Mutations in a minibinder against urease accessory protein UreE

The target was the bacterial urease accessory protein UreE.

Target sequence: MLEFTQRIEEGTAYDCVISLDYDSRKRGRLKVVTDSGESAGIFLKRGTVLLDGDCLRSEDGRTVIIRAAPEPLVEATTDNSLIFAKTCYHLGNRHTPIEITELIVRFQPDHVLANMCSDWGLTVKNVERPFYPESGAYGKHAEHRHGH

Starting binder sequence: SDEEEDEEDLRLLQRKLGNLLGLLENRKMSEERAEEYANRWLSQYDMGDFRKSTEKIAEEFEKKMEEIKKKLKAEQ

Predicted structure:
């Protein structure tokens, strides 16, 4: 089994791809299968946040790039900018990881939040897409753990 | 601690599988896709001290999945 133990700077060359959903990208230690079907393990510090495009290296010198895997998401849309802004505010106030683009907000499946978005006047649907939630104030590689 | 984070990971797995079952039951996802996601996620927790807990979670998921499949087939 390939064992990836080191995060390295992005390069232009990699030997294989590991596709991970959002929750998996936050674990730091997990068993995975590469996109070519090889069994592998990631063994970083627990809570290490991996982003789409991050590169890892194994002890034997193999290099992998991390890609965001498609996963089930709720997608809420509106053409009303005020409704959209209020929705993102309320979702953020609940500490929900959300992806924000032009009048589209996406989040992981949650029936309560989906119903609330519908009640607020957004069009809600279920999609399967890579998830790129907003990184927050602590930057690109902030640990996803409780602070002091 | 590692034990607290292990328990949080298992609770997250249970929520993800429960949400997946909901998508299937409401016809928002095919059986094949739901099984693919579930198998992938379950395999990612089949490590070290998680194995017994993951096996129990997998058994519960399969039972609920079968119940939903029967319900959906009867509604066709």

All structures and binding outcomes here were predicted by computation, and none was measured.

The first mutant carried D2->Y in the binder's first helix and W41->Q in its second. D2 had formed a salt bridge with target R46, while W41 had hydrogen-bonded to target D21 and rested against P72. The predicted effect on binding was strongly negative, and the starting design remained the running best. Y2 lay against R46 without pairing charges, Q41 kept the hydrogen bond but lost P72, and binder K28 left target N126. Losing either the salt bridge or the ring against proline could have been responsible.

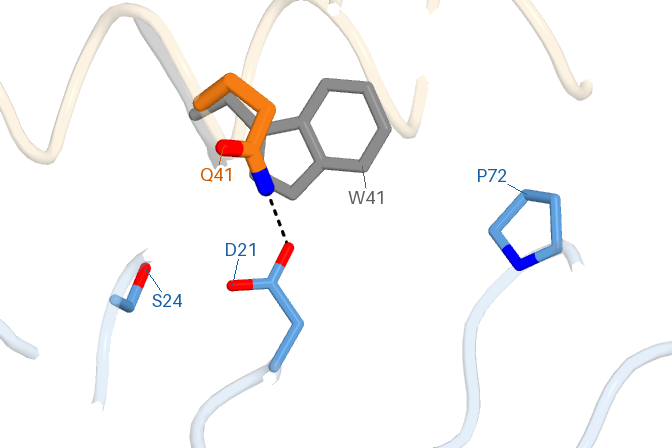
W41->Q near target D21, S24 and P72, with the old side chain in gray, the new one in orange and target residues in blue. Here and below, any dashes link polar atoms that lie close in one sampled model; the text goes by what most predictions agree on, which may be fewer bonds.

Next came S43->Y in the second helix, where serine had only grazed target K31. The modelled interaction benefited, and this mutant became the running best. Y43 lay across target strand residues K31, V32 and V33, and binder D46 gained a backbone hydrogen bond to K31. The ring probably covered nonpolar surface that serine was too small to reach.

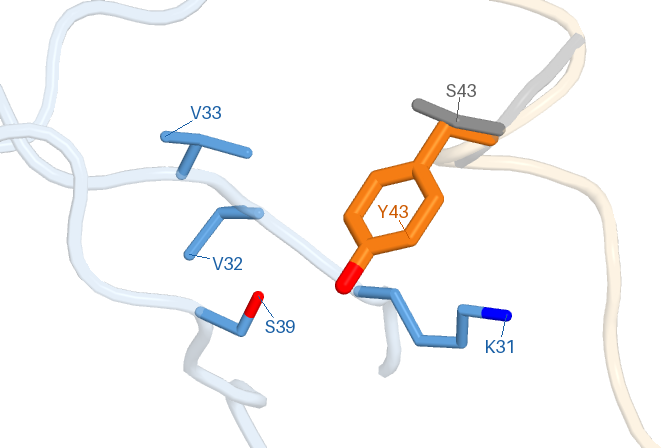
S43->Y beside target K31, V32, V33 and S39.

Y37->F removed the hydroxyl from a second-helix tyrosine that had sat against target E71, P72 and E128 and hydrogen-bonded to E128. For binding, the mutation was predicted to be neutral, and it was not kept. F37 touched the same residues without the hydrogen bond, suggesting that the hydroxyl added little. Elsewhere, binder L23 shifted from target P72 to P109, and binder D9 lost its salt bridge to target R27.

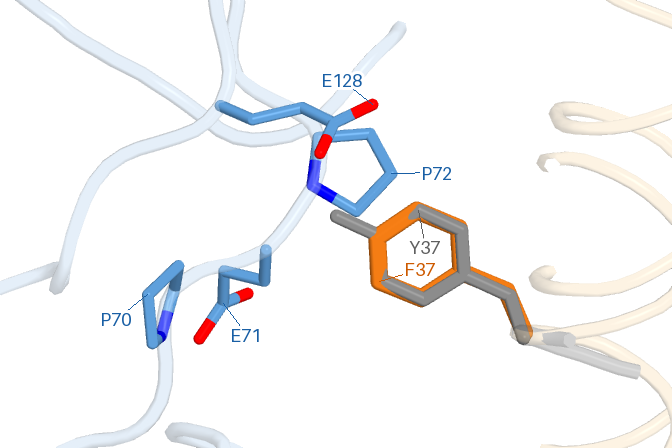
Y37->F beside target P70, E71, P72 and E128.

K28->S, in the loop after the first helix, was paired with F50->L in the third helix. K28 had leaned on target N126, and F50 had made no lasting contact with the target. Engagement was predicted to intensify, and both mutations were carried forward. S28 stayed against N126 and added a hydrogen bond to it, while L50 just reached target R27. A short polar side chain may have suited the asparagine's amide better than lysine did, although neither mutation was tested alone.

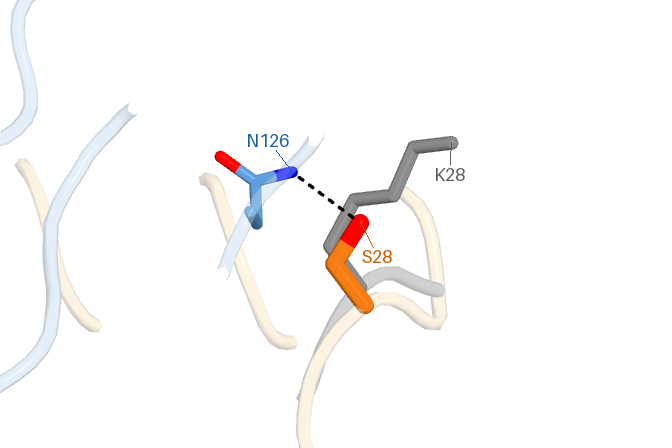
K28->S beside target N126.

Another mutant combined K16->T in the first helix with Y43->A. K16 had formed salt bridges with target D21 and D23, and Y43 had covered target K31, V32 and V33 while hydrogen-bonding to S39. Computed binding came out far weaker than for the running best, and the pair was dropped. T16 only brushed D23, A43 hardly reached K31, and binder D46 lost its backbone hydrogen bond, though binder L23 picked up target P109. Shortening both side chains probably weakened two separate anchors at once.

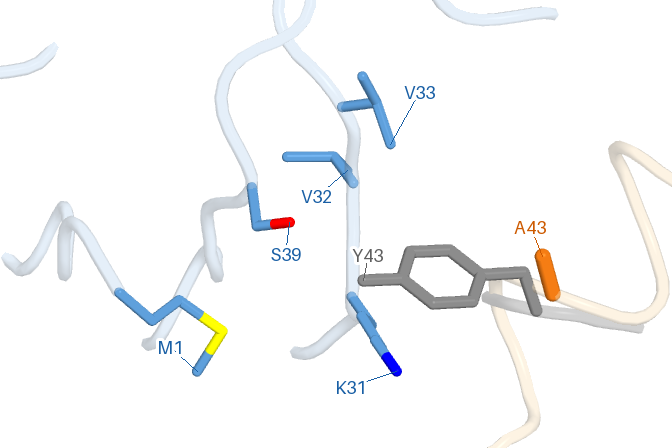
Y43->A near target K31, V32, V33 and S39.

Y45->Q and D46->W altered the end of the second helix and the following loop. Y45 had rested on target R27, and D46 had held target K31 through a salt bridge and a backbone hydrogen bond. The effect on predicted binding was strongly negative, so neither was kept. Q45 scarcely met R27, and W46 lay against K31 with neither polar link. A salt bridge gained between binder D2 and target R46 apparently could not offset these losses.

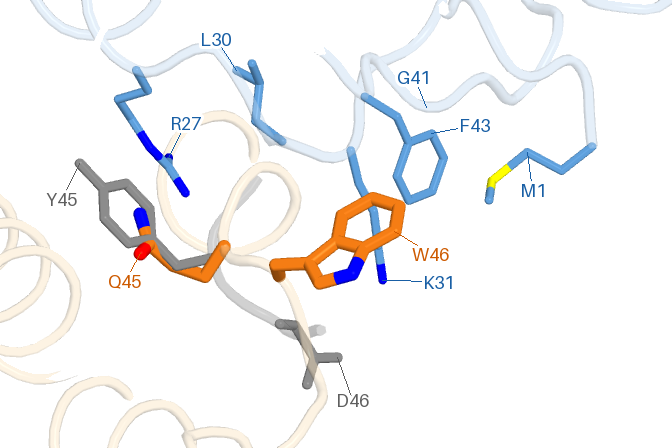
D46->W and Y45->Q near target R27, L30, K31 and F43, with the old binder laid onto the new pose.

L12->T in the first helix was then tried together with Y37->F. L12 had touched target D23, and Y37 still had its contacts with target E71, P72 and E128. The predicted interaction benefited, and both mutations entered the running best. T12 and F37 kept the same neighbors, minus the hydrogen bond to E128. Binder arginines also made new contacts: R15 formed a salt bridge with target D23, R33 settled against target E128, and R40 hydrogen-bonded to the backbone of target S19. Since Y37->F alone had been neutral in an earlier design, the gain may have come from a smaller, more polar neighbor for D23, or from the combination.

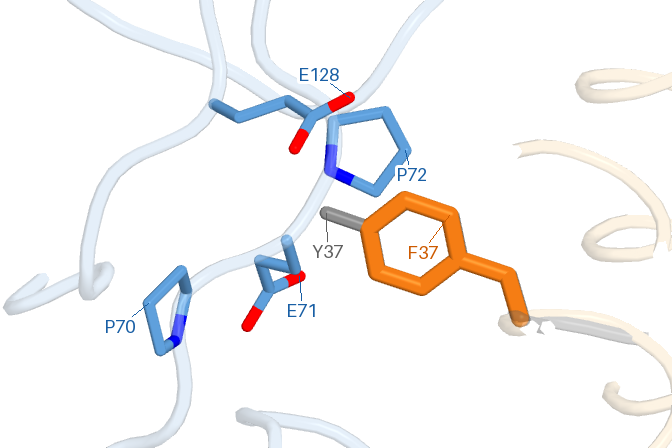
Y37->F with target P70, E71, P72 and E128.

D6->E lengthened a first-helix side chain that had formed a salt bridge with target R46. For modelled binding, the mutation was neutral, and the running best stood. E6 made only marginal contact with R46, binder S28 no longer nestled against target N126, and binder R40 lost its bond to target S19. These contacts seemed to contribute little.

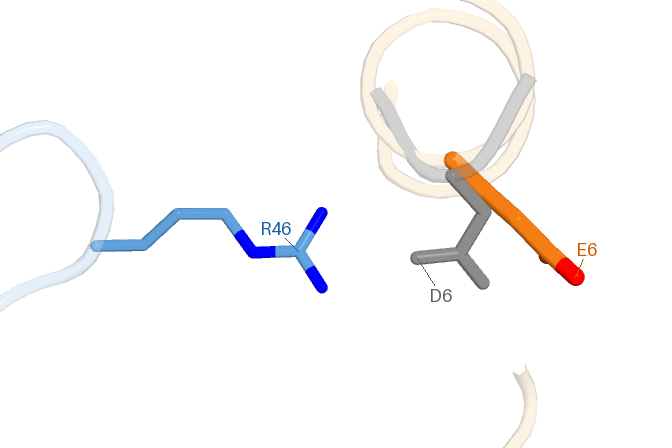
D6->E beside target R46.

Y43->A and Y45->R replaced two second-helix tyrosines, the former lying on target K31, V32 and V33 and the latter on target R27. Engagement was predicted to fade sharply, and the mutant was set aside. A43 retained only a trace of contact with K31, and R45 lay against R27, bringing positive charges together. Binder E5 and D9 lost their salt bridges to target R46, although binder Q44 gained a backbone hydrogen bond with K31. Both the uncovered strand and charge repulsion were plausible causes.

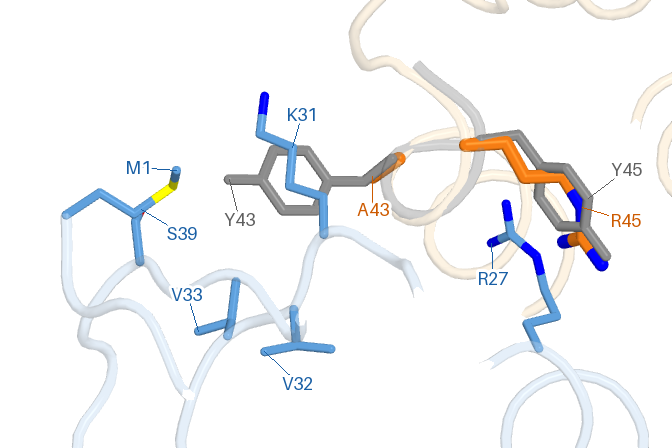
Y43->A and Y45->R near target R27, K31, V32, V33 and S39.

D2->N removed a charge near the binder's amino terminus, where the aspartate by then only skimmed target R46. Predicted binding came out about equal to that of the running best, and the mutation was not adopted. N2 was just as loosely associated with R46, so this position probably lay too far toward the edge for its charge to matter.

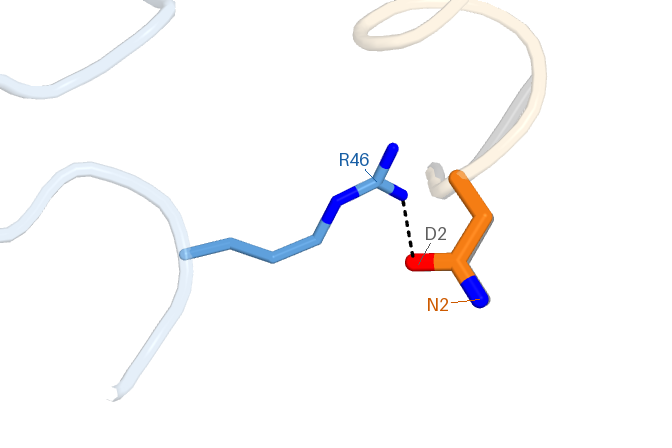
D2->N beside target R46.

K16->R was combined with Q44->W in the second helix. K16 had paired with target D21 and D23, while Q44 had hydrogen-bonded to target S24, made a backbone hydrogen bond to R27 and touched L30. The computed effect on binding was strongly negative, and both were discarded. R16 preserved the salt bridges. W44 kept the backbone bond and spread over target L20, D21, S24, L30 and V32, but the hydrogen bond to S24 disappeared, as did those from binder R40 to target S19 and binder Y43 to target S39. The bulky ring may have crowded a partly polar site, though a cost from R16 could not be excluded.

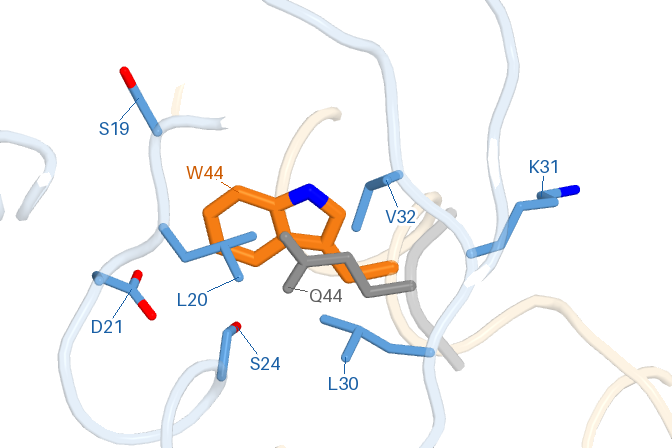
Q44->W among target L20, D21, S24, L30 and V32.

D6->L put a nonpolar side chain in place of the aspartate paired with target R46. The modelled interaction was essentially unaffected, and the running best did not change. L6 barely reached R46. As with D6->E, the salt bridge appeared dispensable, perhaps because binder E5 and D9 also paired with that arginine.

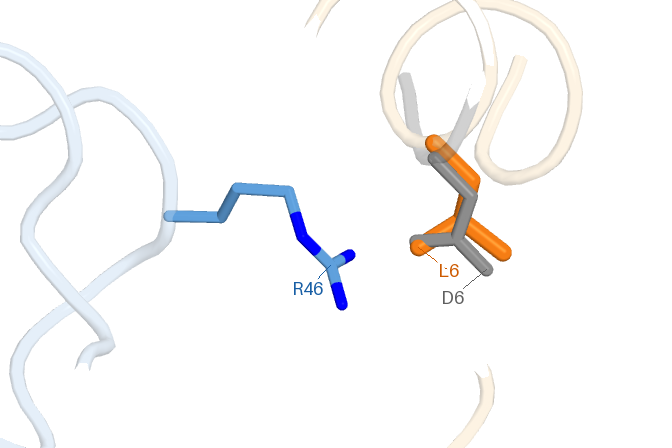
D6->L beside target R46.

E5->R in the first helix came with Y45->K. E5 had lain against target R46 in a salt bridge, and Y45 against target R27. For binding, the pair was predicted to be highly detrimental, and it was rejected. R5 still touched R46 without the salt bridge, while K45 left R27 and made a backbone hydrogen bond with target K31. Binder D9 also lost its bridge to R46, and binder R33 and R40 gave up contacts. Adding positive charge near the target's arginines was a likely cause, as was removing the ring from R27.

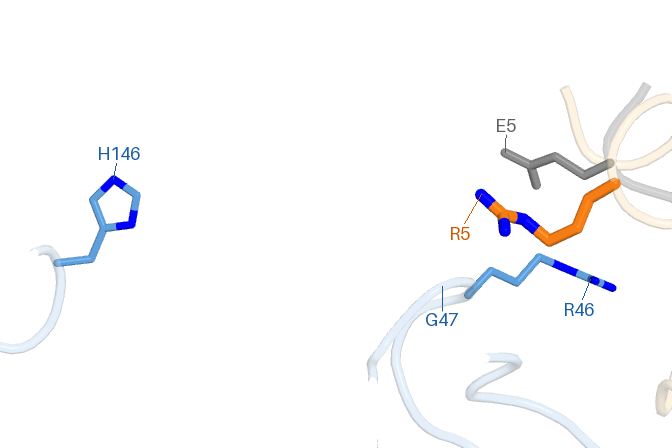
E5->R near target R46, G47 and H146.

E8->Y and D9->E changed neighbors in the first helix. E8 had no stable partner on the target, whereas D9 had formed salt bridges with target R27 and R46. Engagement was predicted to remain steady, and neither mutation was retained. E9 kept both bridges, Y8 reached target H146 and G147, and binder R40 lost its bond to target S19. The added contact may have been worth little because it involved the target's probably flexible tail.

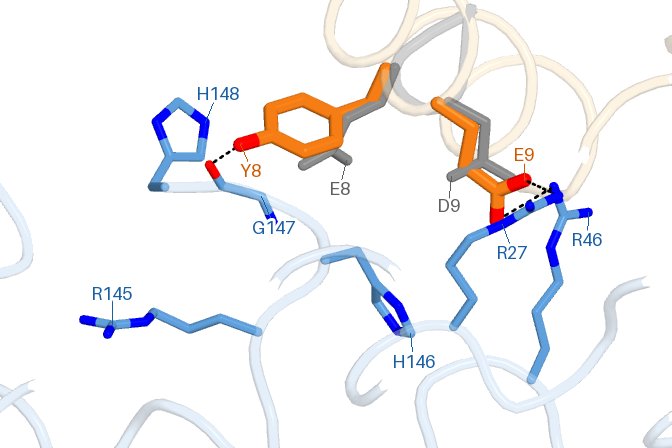
D9->E and E8->Y near target R27, R46, H146 and G147.

K16->I and Y43->H replaced the lysine paired with target D21 and D23 and the tyrosine spanning target K31, V32 and V33. Computed binding came out weaker than for the running best, so the pair was not kept. I16 lost both salt bridges and only grazed D23. H43 still covered K31 and V32 but lost V33 and the hydrogen bond to target S39, while binder W41 settled against D21. Keeping a ring at position 43 may explain why the setback was smaller than with K16->T and Y43->A.

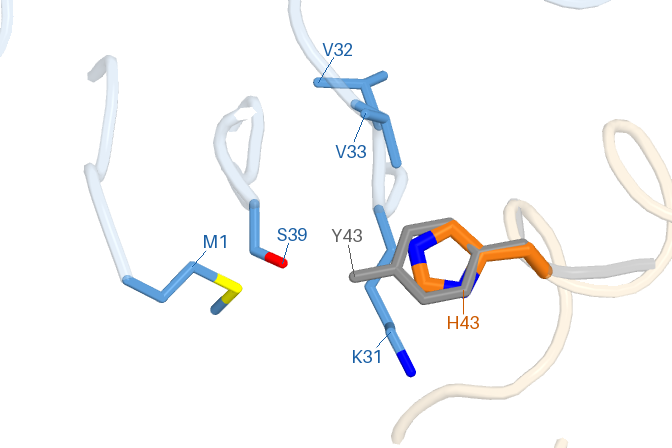
Y43->H near target K31, V32, V33 and S39.

D9->G and D46->L removed two binder aspartates. D9 had bridged target R27 and R46, and D46 had made a backbone hydrogen bond to target K31. The predicted effect on binding was strongly negative, and the running best stood. G9 had no persistent contact, L46 hardly met K31, and the links from binder E5 to target R46 and binder R40 to target S19 lost their salt bridge and hydrogen bond, respectively. Less negative charge facing this basic surface probably hurt, and glycine may also have loosened the helix.

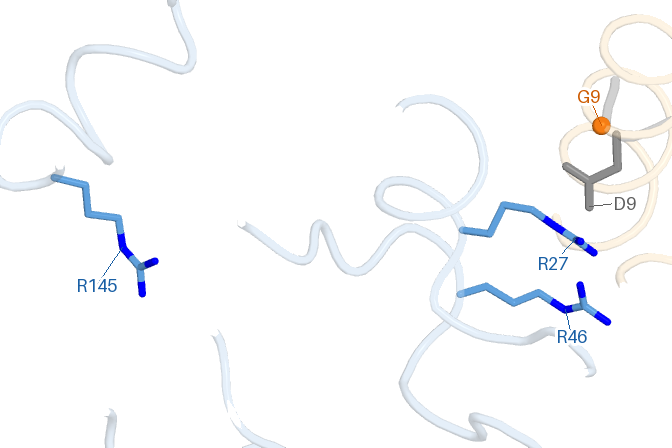
D9->G near target R27, R46 and R145.

Y43->F and Q44->E changed adjacent second-helix residues. Y43 had covered target K31, V32 and V33 and hydrogen-bonded to S39, while Q44 had contacted target S24, R27 and L30. The modelled interaction was largely unaffected, and the pair was not adopted. Binder F43 covered the same strand without the bond to S39, suggesting that the ring mattered more than the hydroxyl. E44 preserved the glutamine's contacts, though its charge sat close to the likewise negative target D21.

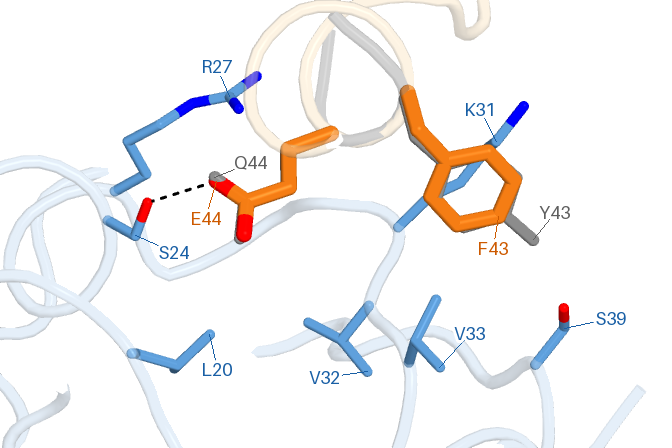
Q44->E and Y43->F near target S24, R27, K31, V32, V33 and S39.

The best design overall carried L12->T, K28->S, Y37->F, S43->Y and F50->L. It was predicted to bind far better than the starting design, and its interface was modelled with confidence.

Final binder sequence: SDEEEDEEDLRTLQRKLGNLLGLLENRSMSEERAEEFANRWLYQYDMGDLRKSTEKIAEEFEKKMEEIKKKLKAEQ

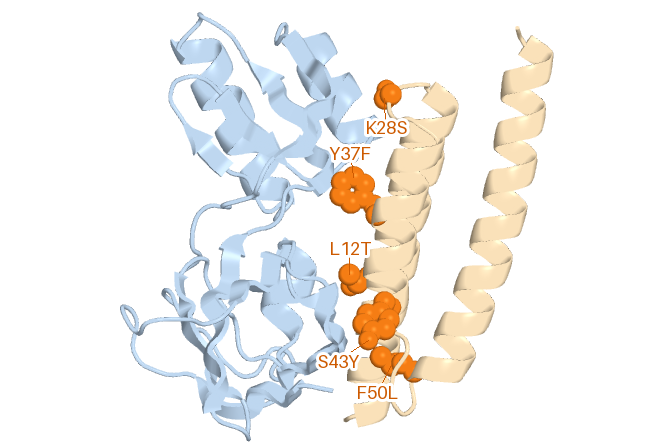
The whole final complex, with the target in pale blue, the binder in pale orange and side chains that differ from the start as orange spheres.

Taken together, the predictions favored an aromatic ring at binder position 43, covering target K31, V32 and V33. Tyrosine there gave the only gain traced to a single mutation, and phenylalanine appeared to serve too. They also favored matching the target's charges, with acidic residues at binder positions 5, 9 and 46 facing target R46, R27 and K31, and binder R15 and K16 facing the acidic patch of target D21 and D23. The preferred design kept binder W41 and a ring at position 37 against target P72, Y45 against target R27, and a glutamine-sized polar residue at position 44 beside target S24. Small polar residues at binder positions 12 and 28 accompanied gains, while the charges at positions 2 and 6 and the hydroxyl at 37 were dispensable.

The predictions disfavored alanine at binder position 43, uncharged residues at 16, tryptophan at 44, positive charge at 5 or 45, and loss of the rings at 41 and 45 or the acids at 9 and 46. Each of these warnings came from a double mutant, so the cost of any one mutation remained an inference.